The binder covers a surface of bacterial Endonuclease V made mostly of loops, together with the start of one helix. Prolines and aromatic rings offer nonpolar packing here, with charged side chains and exposed backbone groups nearby. The binder is a 63-residue minibinder that meets this surface with two strands, a loop and a helix.

Target sequence: MTLDLHHAHPWDVTPKEAVQIQRDLAPLVREEPLAFDAVRTVAGLDVSVRDDRVRAAIVVLDVREMAVVDQAIWEGPTPFPYVPGLLSFREVPAILPALEQLGALPDVLMLDAQGYAHPRRFGLACHLGVLLERPAFGVAKSILVGKHGPLAEKKGSGTELIHNDETVGMAVRTRENVKPVYVSVGHRVTLRDACLLTVRLATKYKLPMPTHLAHRLSYRGEL

Starting binder: MKKYTFTFVVIINGKKFKQTFIFSSSSIVNDKYAGGIIDAIEEHYRVVEGDGPITIEVEIREV

Folding the sequences together gives this model.
């Protein structure tokens, strides 16, 4: 399908231009309650990089049936240097053509990346959410910025992730006695609702099912 | 587009971080481009490792 991009900008830019784009777009991020009864499809998105190639993987889950209803892979050259805090310029150029392969845009985007938990409060999940005007959030395996206090081992437990005296996300226990995931808002979702959906969809693994499957697809090339 | 290897080395607070990557760009990859990378790397490592003496070395080579 053809994507309707809001606030389109070039991707092949200098690092200083990339930082400025992030600063210009960051004020467009919005938090909104998620209408859970209206959510049918949740996509997991992940990107792997090997040598000079990127592979973007998307898996679309029907959350009422808990079944995969769509998927996409796109591969291409690595378009931007790896610089901490500029990941979207390296990965979103691969995600967009992968999204174009889908039959329909998913109701919610769940990314194996940061959202608001970012030096400029504009991680990959924010970037993609703003460009698509879609509910989006990040479920990351590690911290980019911030610290948190003790987190209980019980599934569903959460504690605030704090950077510069600001809540930027949550450390969330999705599986008892397993390292937490780090949830942060992208766009058009509240932190509370992002955490609730993460825990709800973490049915078998530490990662919620959409991002778990996207990670498998990106890494293996197949589900 | 041209293809490059990119290596950075950061030494901060007695810890050393080194990574090498490949990327492609149509931008002019010159000292100003490299300076922008150095600035972004410094910002990140200041956030995650704190304030202290820092050394950043960047090498970008066309492949």
């Amino acid at each position: 399908m053809t994507l309707d991009l809001h606030h389109a900008h070039p991707w092949d830019v200098t690092p200083k231009e990339a930082v400025q784009i992030q600063r210009d777009l960051a004020p467009l991020v919005r938090e909104e309650p998620l209408a859970f009864d209206a959510v049918r499809t949740v996509a997991g998105l992940d990107v792997s990089v090997r040598d000079d190639r990127v592979r973007a993987a998307i898996v679309v889950l029907d959350v009422r049936e808990m079944a995969v209803v769509d998927q996409a892979i796109w591969e291409g050259p690595t378009p931007f240097p790896y610089v901490p805090g500029l990941l979207s310029f390296r990965e979103v150029p691969a995600i967009l053509p992968a999204l174009e392969q889908l039959g329909a845009l998913p109701d919610v985007l769940m990314l194996d990346a940061q959202g608001y938990a970012h030096p400029r409060r504009f991680g990959l999940a924010c970037h993609l959410g703003v460009l698509l005007e879609r509910p989006a959030f990040g479920v990351a395996k590690s911290i980019l910025v911030g610290k948190h206090g003790p987190l209980a081992e019980k599934k569903g437990s959460g504690t605030e992730l704090i950077h510069n005296d600001e809540t930027v996300g949550m450390a969330v226990r999705t599986r008892e006695n397993v390292k937490p995931v780090y949830v942060s808002v992208g766009h058009r979702v509240t932190l509370r609702d992002a955490c609730l959906l993460t825990v709800r969809l973490a049915t078998k693994y530490k990662l919620p099912m959409p991002t778990h499957l996207a990670h498998r697809l990106s890494y293996r090339g197949e589900l | 587009m041209k293809k490059y290897t990119f290596t950075f080395v950061v030494i901060i607070n007695g810890k050393k971080f080194k990574q090498t990557f490949i990327f492609s760009s149509s931008s002019i990859v010159n000292d100003k481009y490299a300076g922008g990378i150095i600035d972004a790397i410094e910002e990140h490592y200041r956030v995650v490792e704190g304030d202290g003496p820092i050394t950043i070395e960047v090498e970008i080579r066309e492949v």

All structures and binding outcomes here are computational predictions, not measurements. Each variant is made from the template, the best design so far, and compared with it. Substitutions are always in the binder.

## Variant 1: G36->V

G36, in the binder's helix, only grazes target P15 and K16. With valine here, the variant is expected to be a much weaker binder. It has no reliably modelled placement on the target. Valine branches close to the backbone, which may crowd this spot or destabilize the helix.

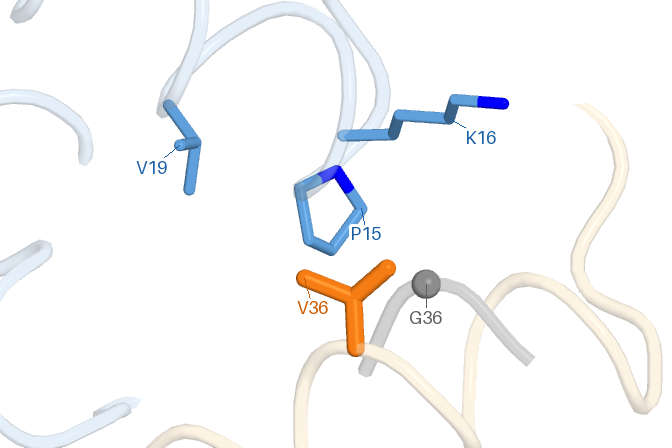
G36->V beside target P15, K16 and V19, with the old side chain in gray, the new one in orange and target residues in blue. Here and below, any dashes link polar atoms that lie close in one sampled model; the text goes by what most predictions agree on, which may be fewer bonds.

## Variant 2: Y33->E

On the same helix, Y33 rests against target T14 and P15. The predicted effect of glutamate is strongly negative, and the bound arrangement becomes uncertain. Aromatic rings pack well against proline, and a flexible, charged side chain is probably a poor substitute.

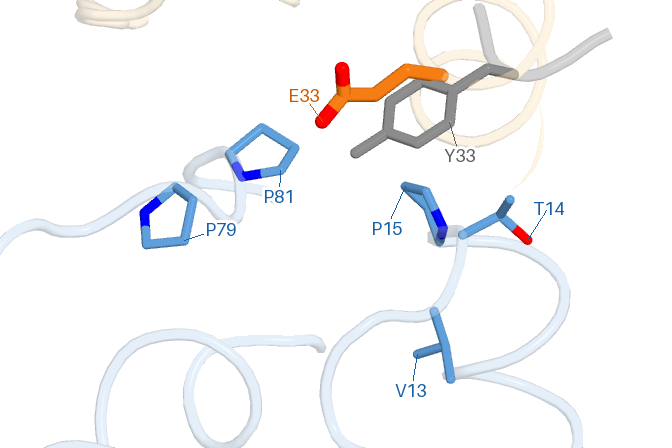
Y33->E with target V13, T14, P15, P79 and P81.

## Variant 3: I22->V

I22, in the binder's second strand, lies against target D52. Shortening it to valine leaves predicted binding about the same, so the template keeps isoleucine. V22 still touches D52, and its backbone hydrogen-bonds to target T78 and R90. The extra carbon of isoleucine seems to matter little.

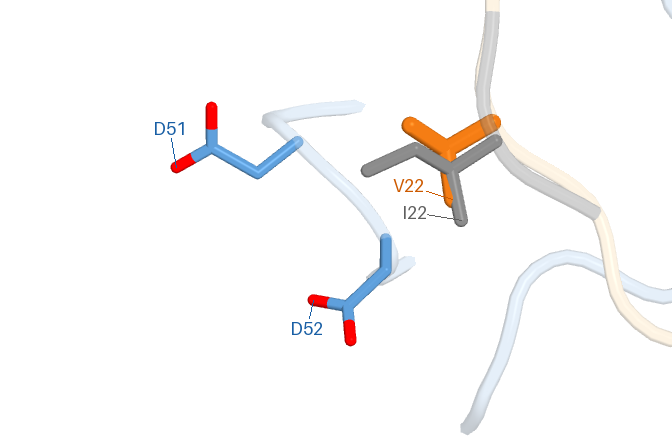
I22->V next to target D51 and D52.

## Variant 4: I22->E/F23->Y

Binder I22 contacts target D52, while its neighbour F23 nestles against target F80 and P81. The pair of substitutions is predicted to weaken binding. Y23 keeps both ring contacts. E22 touches target D51 and makes a backbone hydrogen bond to target R90, but brings its negative charge close to D51 and D52. Repulsion is a plausible cause, although a cost from the tyrosine hydroxyl cannot be excluded.

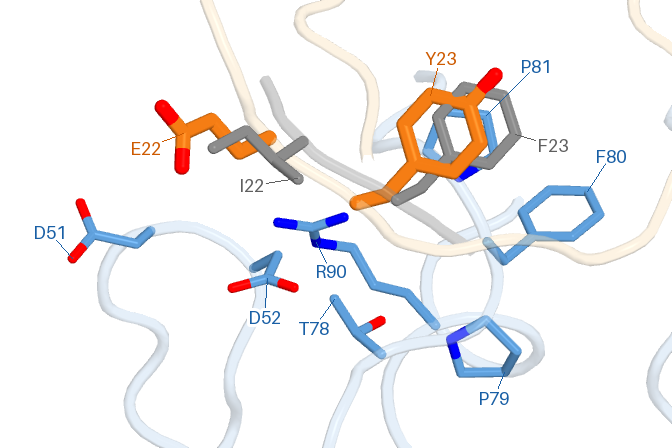
I22->E/F23->Y among target D51, D52, F80, P81 and R90.

## Variant 5: F23->R

Arginine replaces the binder ring that meets target F80 and P81. A far weaker binder is expected, and no convincing complex emerges. Arginine has bulk, but its charged tip is probably ill suited to this nonpolar patch.

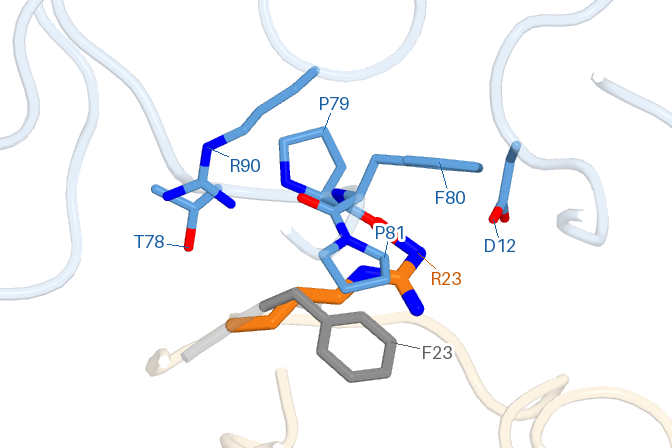
F23->R near target D12, F80, P81 and R90.

## Variant 6: F23->S

Here the same ring, packed against target F80 and P81, gives way to a small polar residue. The predicted effect is sharply negative. The binder's position is too uncertain for contacts to be read, but serine is presumably too short to cover the patch.

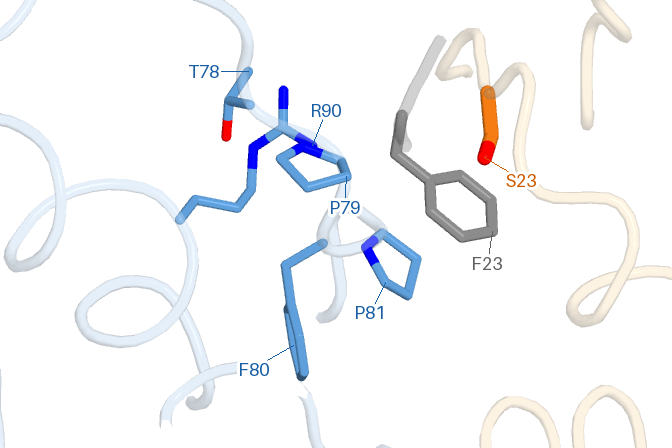
F23->S with target T78, P79, F80, P81 and R90.

## Variant 7: S25->T

S25, at the end of the binder's second strand, hydrogen-bonds to target D12. Threonine is predicted to strengthen binding, and this variant becomes the template. T25 makes the same hydrogen bond, so the contacts do not explain the gain. Threonine's preference for strands may help hold the hydroxyl in position.

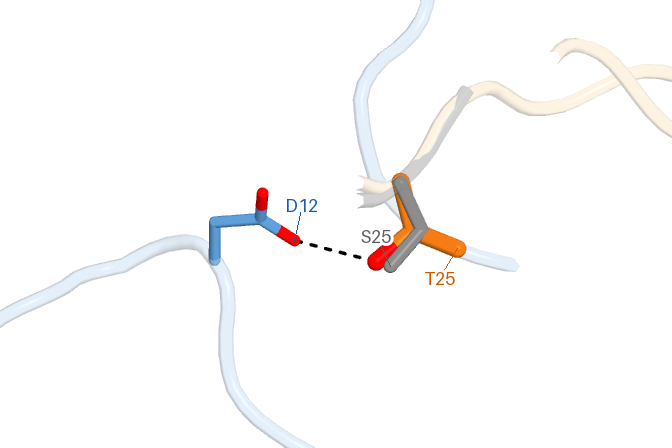
S25->T beside target D12.

## Variant 8: F23->P

In the template that now carries T25, proline replaces F23, the partner of target F80 and P81. This variant is expected to be a much weaker binder, with no dependable bound structure. Proline lacks both an aromatic ring and a backbone NH, so it may disturb the strand as well as the packing.

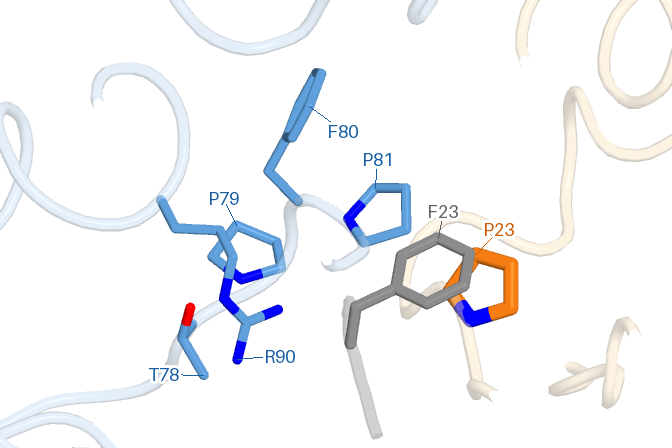
F23->P alongside target T78, P79, F80, P81 and R90.

## Variant 9: S24->K/E43->D

Binder S24 forms a backbone-to-backbone hydrogen bond with target T78, and E43, on the binder's helix, forms a salt bridge with target R120. Together the substitutions have a large negative predicted effect. Yet K24 and D43 retain both interactions, leaving the loss unexplained by contacts. Aspartate's shorter reach and lower helix propensity could matter, but either substitution may be responsible.

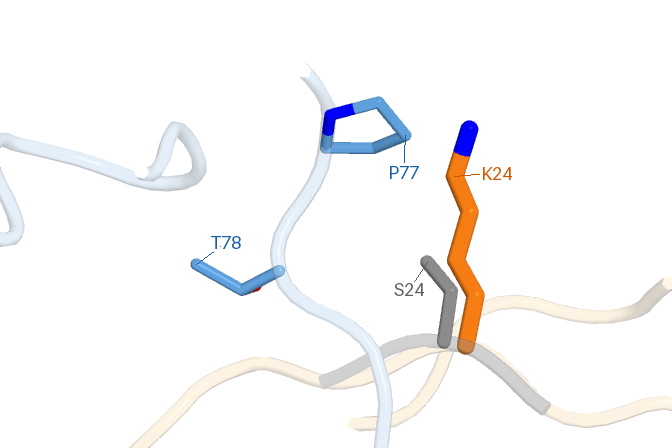
S24->K near target P77 and T78.

## Variant 10: M1->E/F23->D

Binder M1 makes only glancing contact with target D12, whereas F23 sits against target F80 and P81. Making both acidic is predicted to weaken binding greatly, and the binder cannot be placed with confidence. Loss of the ring would fit the other nonaromatic replacements of F23, though the share due to E1 is unknown.

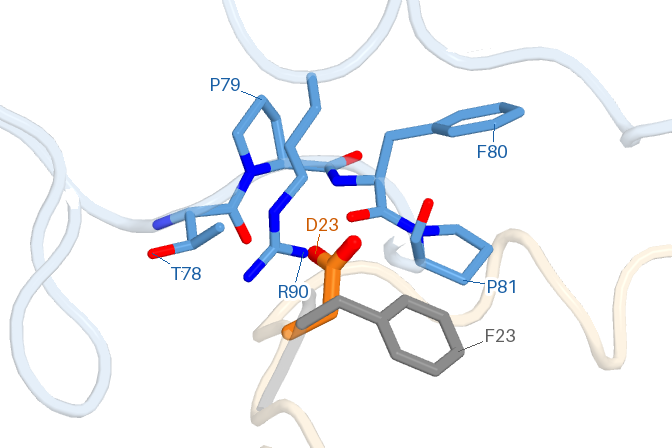
F23->D, laid onto the earlier design's pose, with target T78, P79, F80, P81 and R90.

## Variant 11: G36->Y

A large ring replaces the binder glycine that skims target P15 and K16. The predicted effect is negative. Y36 packs against target T14, P15 and K16, and binder I22 gains a backbone hydrogen bond to target T78, so added contacts need not mean a better design. Size alone cannot explain why valine costs more than tyrosine. Perhaps glycine allows a close approach, while tyrosine partly repays its bulk through packing.

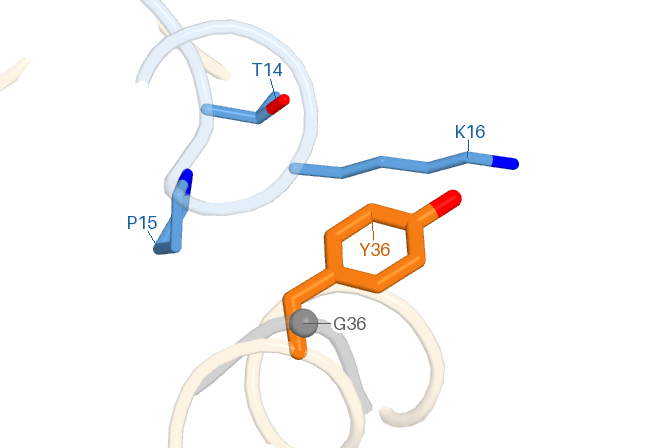
G36->Y beside target T14, P15 and K16.

## Variant 12: E43->R/H44->Q

On the binder's helix, E43 pairs with target R120 and H44 leans on target P84. Changing both is expected to give a far weaker binder. Q44 touches target P84 and L144, while R43 puts a positive charge near R120. Trading attraction for repulsion is a likely cause, but the two substitutions are not tested separately.

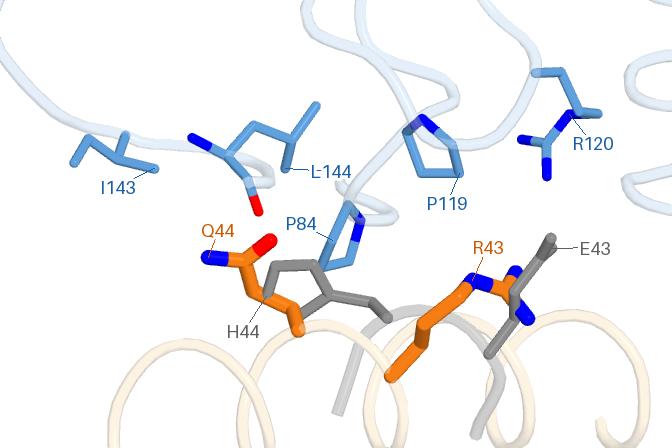
E43->R/H44->Q with target P84, P119, R120, I143 and L144.

## Variant 13: F6->S

F6, in the binder's first strand, contacts target P81. The predicted effect of serine is positive, and S6 joins T25 in the template. S6 has no persistent target contact, and binder I22 loses a backbone hydrogen bond to target R90. However, binder F8 now packs against target Y82 and P84, and binder Q19 against Y82. Removing one bulky ring may let neighbouring side chains settle onto the target loop.

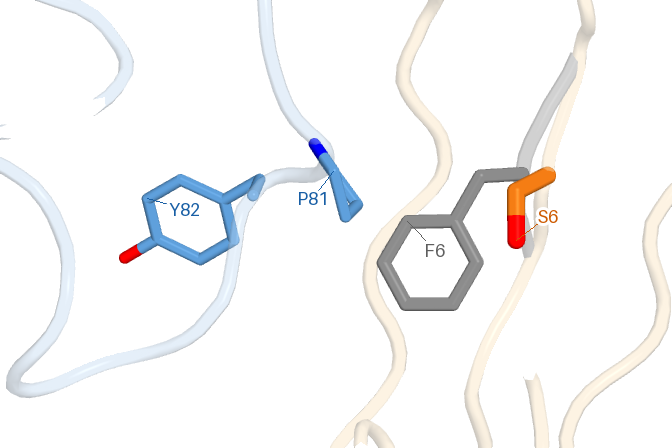
F6->S near target P81 and Y82.

## Variant 14: F21->S/S27->Q

F21, in the binder's second strand, lies against target P81 and Y82, while S27, in the following loop, just brushes target D12, V13 and T14. This variant is expected to be a stronger binder, and both substitutions enter the template.

S21 still touches Y82 and now hydrogen-bonds to its backbone. Q27 packs along D12, V13 and T14 and hydrogen-bonds to the backbone of D12. Elsewhere, binder I22 gains a backbone hydrogen bond to target T78, and binder Y33 loses contact with target P81. Loops often leave backbone groups free for polar partners, which may explain the gain, though neither substitution can be credited alone.

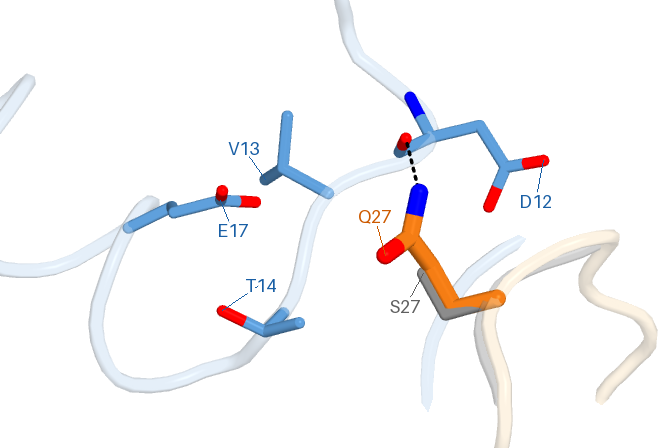
S27->Q with target D12, V13, T14 and E17.

## Variant 15: S26->K

S26, in the binder's loop, hydrogen-bonds to target D12 through both backbone and side chain. Lysine is predicted to be about neutral, so serine stays. K26 keeps only the backbone bond. Either the hydroxyl contributes little, or general attraction between lysine and aspartate offsets its loss.

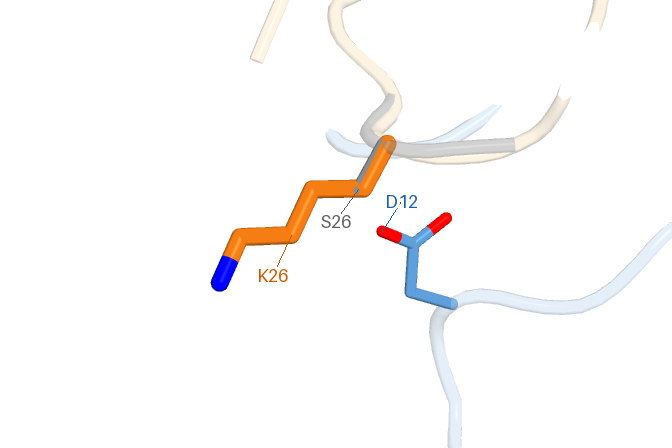
S26->K next to target D12.

## The final design

The best design is variant 14, which carries F6->S/F21->S/S25->T/S27->Q. It is expected to be a much stronger binder than the starting design, and its interface is modelled with confidence.

Final binder: MKKYTSTFVVIINGKKFKQTSIFSTSQIVNDKYAGGIIDAIEEHYRVVEGDGPITIEVEIREV

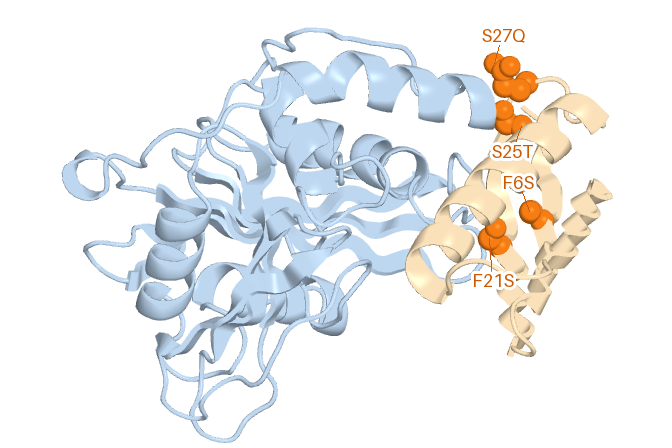
The whole final complex, with the target in pale blue, the binder in pale orange and side chains that differ from the start as orange spheres.

The predictions favor aromatic rings at two binder positions: F23 against target F80 and P81, and Y33 against target T14 and P15. Rings are not preferred everywhere. Serine is favored at binder position 6, with F8 and Q19 covering target Y82. Further packing comes from binder I37, H44 and V47, though none is varied alone.

Around these contacts, the predictions favor hydrogen-bonding side chains on the binder: threonine at 25 for target D12, and serine at 21 together with glutamine at 27 for the target's backbone. Binder positions 22 and 26 tolerate valine and lysine respectively. The best design also keeps glycine at 36, the backbone pairing of S24 with target T78, and glutamate at 43 opposite target R120.

The predictions disfavor nonaromatic residues at binder position 23, glutamate at 33, valine or tyrosine at 36, and the combination S24->K/E43->D. Evidence from paired substitutions also argues against bringing like charges together, whether an acid near target D51 and D52 or a base near target R120.